# Fitting a helical minibinder to a charged and aromatic surface

Lysine, arginine and tyrosine pose a double problem for a binder: their tips are charged or polar, while their stems and rings offer nonpolar surface. The helical site considered here is rich in these residues, with glutamates and small hydrophobic patches among them. The target is a four-helix bundle protein from bacteria of the candidate phyla, and the sequence shown may be just one domain of it.

Target: MYKFEKLNVWQESMLLSKLCYGISKELPTFERNGLSDQIRRAVTSILLNIAEGSGSESDKEFLRFLYISKKSLYEVVALLKFIEYEYKIGIEKTLNQTDTVGKLLNGLIRKLKAES

Starting binder: DDDDDDDDDDEDSDDNSEYKKEINKLFSKIFKLYMMIDAFLEELEDEDELSDDEYDKIMKIIEELLDILQKLLEEIFELQVKLDEQ

The two are predicted to dock like this:
Amino acid sequence: MYKFEKLNVWQESMLLSKLCYGISKELPTFERNGLSDQIRRAVTSILLNIAEGSGSESDKEFLRFLYISKKSLYEVVALLKFIEYEYKIGIEKTLNQTDTVGKLLNGLIRKLKAES
Amino acid sequence: DDDDDDDDDDEDSDDNSEYKKEINKLFSKIFKLYMMIDAFLEELEDEDELSDDEYDKIMKIIEELLDILQKLLEEIFELQVKLDEQ
């Protein structure tokens, strides 16, 4: 339907969101407004900025949104590693998904930079 | 109920290994880099005050900071593997 719905990176970021929301529910209740909230905000920022960027008028503006998504992806990775360090919650499947999203995101960034 | 006996608390208290100290230093660096990247991204939002050259320079800086951030995250992963081998 929308252009962004056909992007593999957006589809894989939706799966990443589901995985991160699962992890956020495994955290202790006192983390509700801490790590749980932070990881949910970070992962939703990825998919929303990909979607908004895909509607941009220029490749330059699209790249700006993709860099926001990339920053948020690294925030998700840092939060996942900290969560595993602090709480011993298994993150391997989710971390593998961040790698998938990262590779697709980098590929799209490279494509747009080559076409500009 | 032995579920309350899991090792979360003991792992944190028993080992002040150099790996844990290095991991904490890397998280501190990552947080600082993250703040820097956010600041530069916010500068791009005020684009009406930027020339095309200034915009491109800021984009380049953001790219370089993101590359450094990726490398630090990879370093944490390697240290965590070594810590788990302890």

The binder has 86 residues and meets the site with two helices. All structures and effects on binding described here are computed, not measured. Each variant is built on the best design so far, called the reference, and compared with it. Mutations always refer to the binder.

## 1. E11Q/F27I/Y34H

Computed binding stays about level with the starting design. Binder position 11, in a loop, makes no lasting contact either way. On the first helix, Ile27 loses the contacts Phe27 had with the target's Lys81 and Phe82. His34 still lies against target Lys71 and Glu75 but lacks tyrosine's hydrogen bond to Glu75. These losses may be minor or may be offset within the trio. The starting design remains the reference.

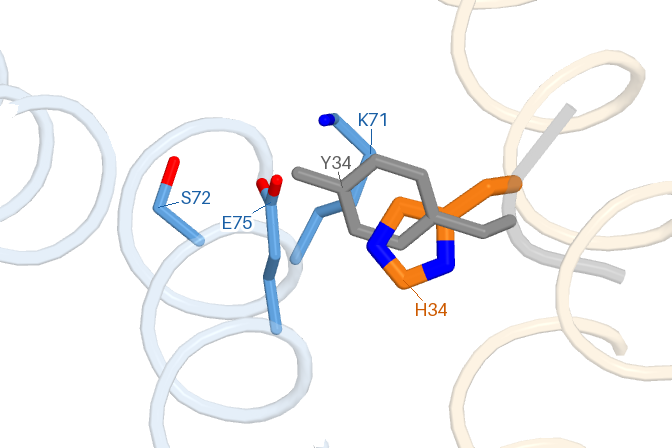
Y34H beside Lys71, Ser72 and Glu75, with the old side chain in gray, the new one in orange and target residues in blue. Only one of the repeated predictions is pictured each time, with dashes for its possible hydrogen bonds; the text follows the consensus of the predictions, so the two can differ.

## 2. L41K/Y55Q/L66A

Computed binding falls sharply, and the variant is dropped. In the reference, Leu41 rests on the target's Tyr67, Ile68 and Lys71, Tyr55 on its Lys60, and Leu66 on its Tyr67, Lys70, Lys71 and Tyr74. The variant cannot be placed reliably, so its contacts are unknown. Removing so much nonpolar surface while adding a positive charge near lysine is a plausible cause, though no single mutation can be blamed.

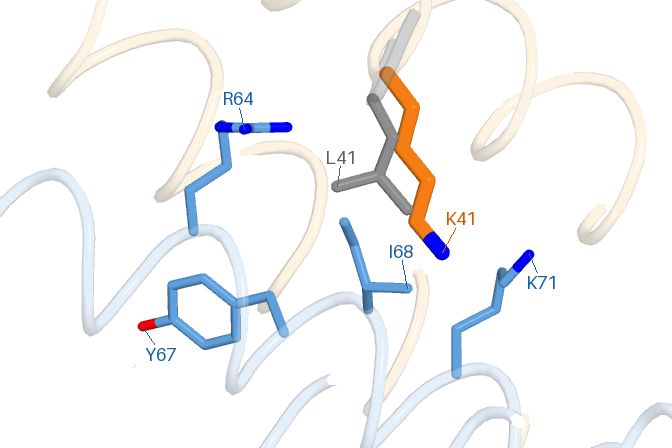
L41K laid onto the earlier design's pose, with target Arg64, Tyr67, Ile68 and Lys71.

## 3. E11D

Predicted affinity hardly moves. The mutation shortens an acidic loop side chain that holds no steady contact with the target before or after. Elsewhere, binder Lys20 comes to rest on target Tyr85, with no evident benefit. The reference stands.

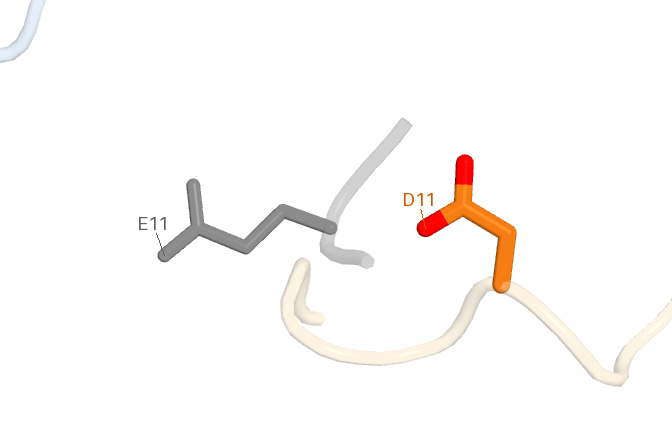
E11D, with the old binder laid onto the new pose and no target residue close enough to draw.

## 4. N24Y/E63M/Q80M

This combination is expected to reduce affinity and is set aside. In the reference, Asn24 only grazes target Tyr85, and Gln80 hydrogen-bonds to the backbone of target Lys81. Binder Glu63 does more, lying against the target's Tyr67, hydrogen-bonding to it and forming a salt bridge with its Lys113. Methionine cannot replace those polar interactions, which may contribute, but with three mutations and no dependable pose the cause stays open.

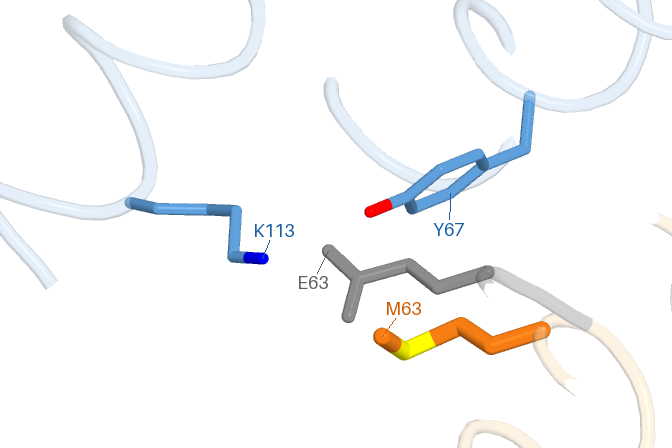
E63M with target Tyr67 and Lys113.

## 5. L41F/Q70E/Q80M

Computed binding goes up, and this variant becomes the reference. Phe41 covers the same target residues as leucine, Tyr67, Ile68 and Lys71, with a broader, aromatic face. Binder Glu70 keeps glutamine's packing and hydrogen bond with target Tyr74. Met80 exchanges a backbone hydrogen bond for packing against the target's Lys81 and Tyr85. Better nonpolar coverage could explain the gain, although the mutations are not separated and two contacts disappear: binder Met59 with target Leu63, and binder Ile62 with target Tyr67.

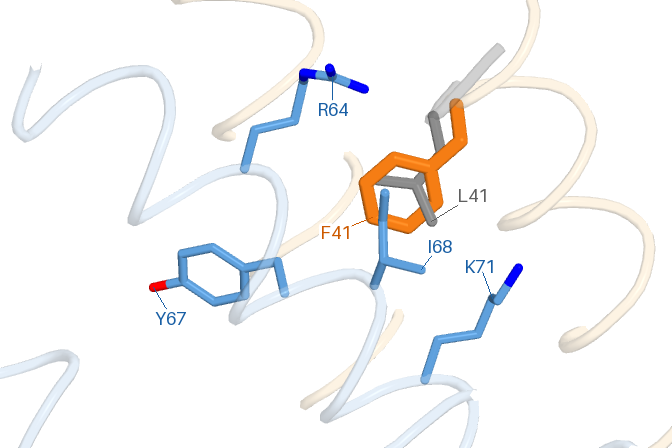
L41F with target Arg64, Tyr67, Ile68 and Lys71.

## 6. Y55L/L66M

The pair lowers computed binding, so neither mutation is kept. Tyr55, on the second helix, lies along the target's Lys60 and Arg64, whereas Leu55 holds neither. The nearby salt bridge from binder Asp52 to Lys60 also goes. Met66 retains all of leucine's partners, target Tyr67, Lys70, Lys71 and Tyr74. The visible losses thus cluster around position 55, although a poorer fit of methionine cannot be excluded.

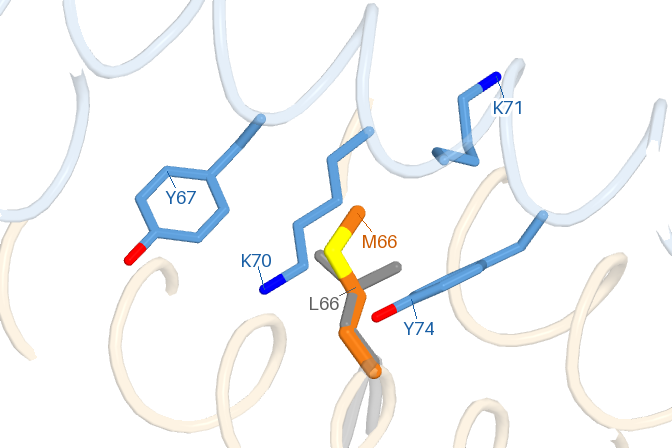
L66M with target Tyr67, Lys70, Lys71 and Tyr74.

## 7. L73N

Computed binding goes down, leaving the reference in place. Leu73, on the second helix, sits against the target's Tyr74, Val77 and Ala78. Asparagine keeps the Val77 contact and forms hydrogen bonds involving backbone atoms with target Tyr74 and Lys81, but no longer packs on Ala78. In this particular design, the new bonds may not repay the lost packing and the cost of stripping water from an amide.

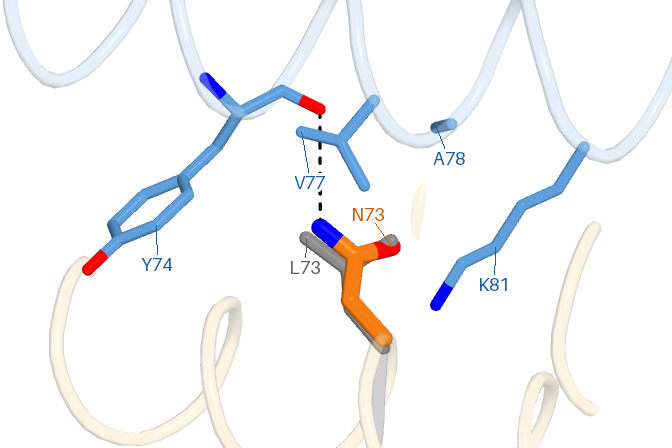
L73N with target Tyr74, Val77, Ala78 and Lys81.

## 8. L73P

A large loss of affinity is predicted, and the mutation is discarded. No trustworthy pose emerges to show what replaces leucine's contacts with target Tyr74, Val77 and Ala78. Proline lacks the backbone NH that a helix needs for hydrogen bonding, so it probably distorts the second helix as well as removing packing.

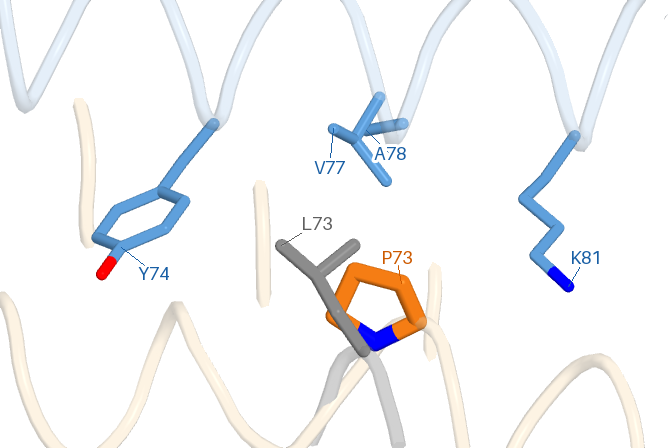
L73P with target Tyr74, Val77, Ala78 and Lys81.

## 9. I23V

Computed binding is essentially unchanged. Valine is one carbon smaller than isoleucine, yet still reaches target Tyr85 from the first helix. Farther away, binder Glu70 loses its hydrogen bond to target Tyr74, which suggests that this bond is dispensable. The reference keeps Ile23.

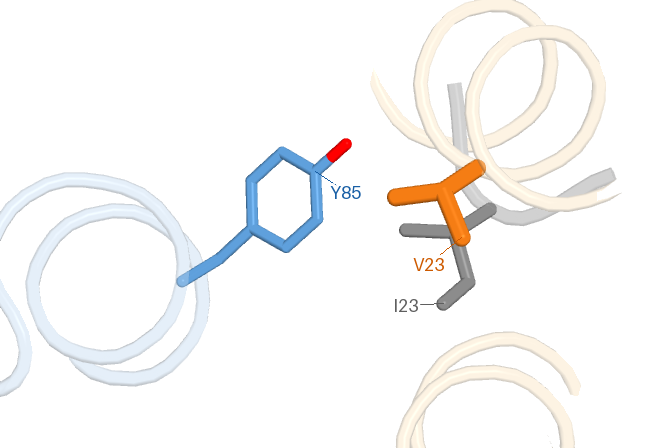
I23V with target Tyr85.

## 10. L69M

This mutation is expected to enhance affinity and is carried forward. Both leucine and methionine pack against target Tyr74 from the second helix, so the contacts alone do not explain the gain. Methionine's flexible chain and polarizable sulfur may simply fit the aromatic ring more closely.

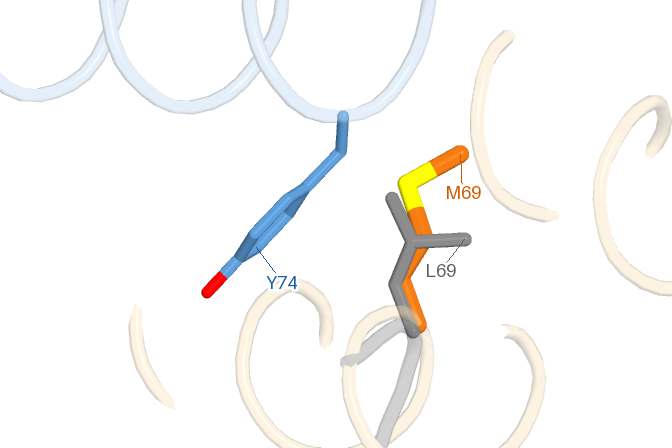
L69M with target Tyr74.

## 11. D38W

Computed binding drops steeply, and the reference is retained. Asp38, on the first helix, forms a salt bridge with target Lys71. Tryptophan has no charge to offer and only brushes that lysine. Its much larger surface appears to be no substitute for a well-placed carboxylate.

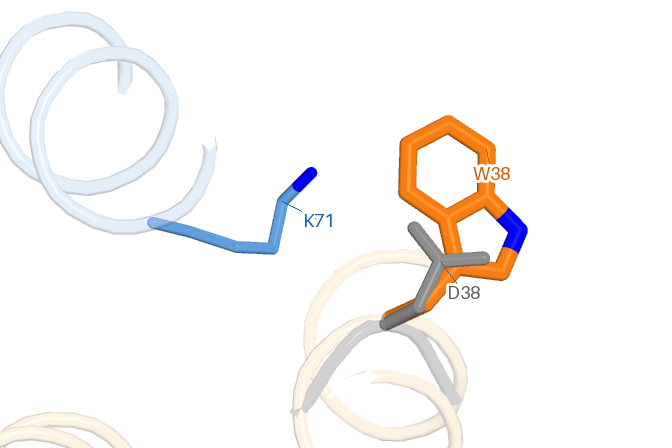
D38W with target Lys71.

## 12. Y34K

Predicted affinity rises, making this the new reference. Tyr34 packs against the target's Lys71 and Glu75 and hydrogen-bonds to the latter. Lys34 keeps the Glu75 packing and forms a salt bridge there, which seems to outweigh bringing a like charge near Lys71. The surroundings adjust too: binder Phe31 gains contact with target Ala78 and Leu79, while binder Phe41 loses Lys71. That repacking may share in the gain.

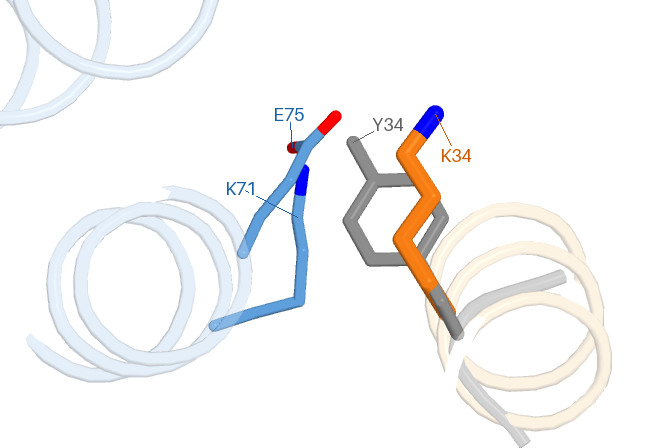
Y34K with target Lys71 and Glu75.

## 13. D38Y

Tyrosine here is expected to reduce affinity greatly and is not adopted. The salt bridge to target Lys71 disappears and the binder takes a different pose, in which Tyr38 just skims the target's Arg41 and Ser45. Both aromatic replacements for Asp38 therefore fare badly, although neither distinguishes the loss of charge from the addition of bulk.

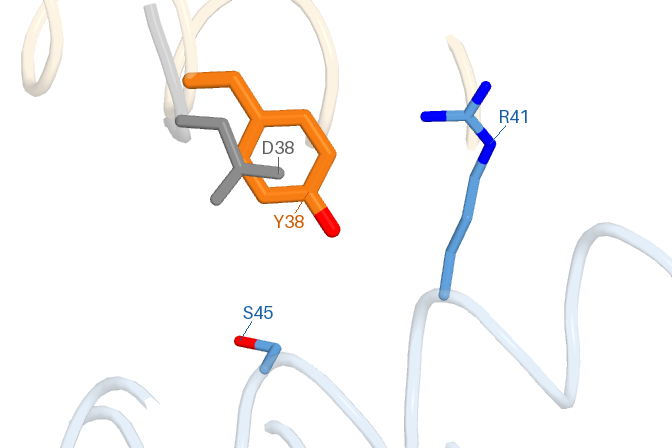
D38Y with target Arg41 and Ser45, the old binder laid onto the new pose.

## 14. E63W

Computed binding declines, so the binder keeps Glu63. Tryptophan packs against the target's Tyr67, Lys70 and Ile109 but gives up the hydrogen bond to Tyr67 and the salt bridge to target Lys113. Elsewhere, binder Phe27 gains target Ala78, while binder Asp52 loses its salt bridge to target Lys60. The added packing apparently cannot cover the polar losses, consistent with the outcome of variant 4.

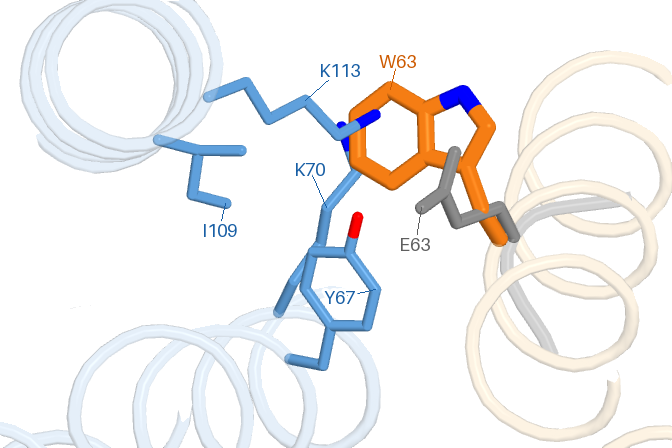
E63W with target Tyr67, Lys70, Ile109 and Lys113.

## 15. M35D/L73N

Together these mutations raise computed binding, and both enter the reference. Position 35, on the first helix, has no persistent target contact as either residue. Asn73 makes the hydrogen bonds seen in variant 7, but now packs on target Ala78 as well as Val77. Binder Ile30, Lys34 and Ile76 also gain contacts with target Ala78, Lys71 and Lys81, respectively.

L73N alone was unfavorable on an earlier reference, so context seems to matter. Asp35 might act indirectly, perhaps through added negative charge, or the intervening L69M and Y34K might change how asparagine fits. These variants cannot settle which.

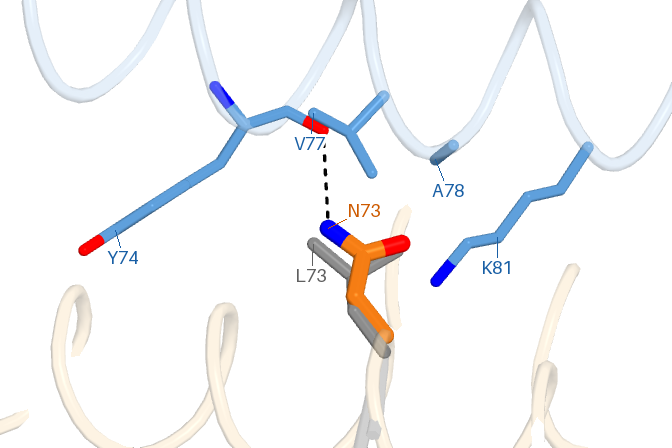
L73N with target Tyr74, Val77, Ala78 and Lys81.

## 16. I30V/F40Y

No appreciable change in affinity is predicted. On the first helix, the shorter Val30 nearly loses isoleucine's contact with target Ala78, and position 40 stays out of steady contact. Binder Phe77 and Met80 pick up packing against target Lys81, possibly in compensation. The reference is unchanged.

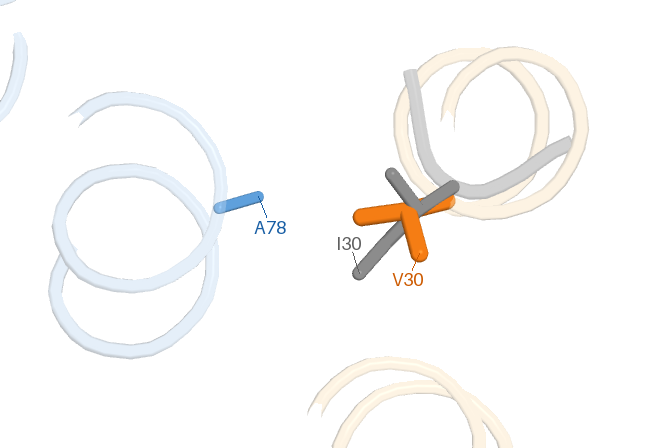
I30V with target Ala78.

## The resulting design

Variant 15 is the best overall, carrying Y34K/M35D/L41F/L69M/Q70E/L73N/Q80M. Its computed binding is far stronger than that of the starting design, and its interface is predicted with confidence.

Final binder: DDDDDDDDDDEDSDDNSEYKKEINKLFSKIFKLKDMIDAFFEELEDEDELSDDEYDKIMKIIEELLDIMEKLNEEIFELMVKLDEQ

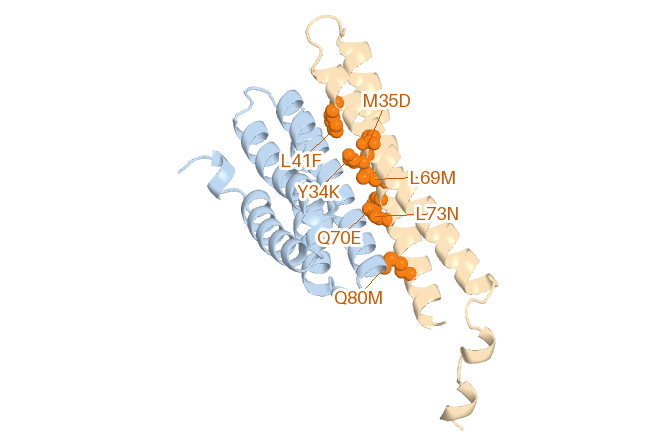
The whole final complex, with the target in pale blue, the binder in pale orange and side chains that differ from the start as orange spheres.

## What this target wants from a binder

The predictions favor a nonpolar core of contacts. Binder Phe41 and Leu66 cover the target's Tyr67 and its neighbors, methionine is preferred to leucine at position 69 against target Tyr74, and Met80 meets target Tyr85. Binder Phe27, Ile30 and Phe31 extend the packing over the target's Ala78, Leu79 and Phe82, although variants with smaller residues at 23, 27 or 30 are tolerated. Position 73 suits leucine or, in the right context, asparagine.

Around this core, they favor matched charges: binder Asp38 for target Lys71, binder Glu63 for target Lys113 and Tyr67, and binder Lys34 for target Glu75. The final model also pairs binder Glu45 with target Arg64, and surrounds target Lys60 with binder Asp52, Tyr55 and Asp56, though these positions were never tested singly.

The predictions argue against exchanging the acids at binder positions 38 and 63 for large aromatics, putting proline at 73, or stripping nonpolar surface from 41, 55 and 66 together.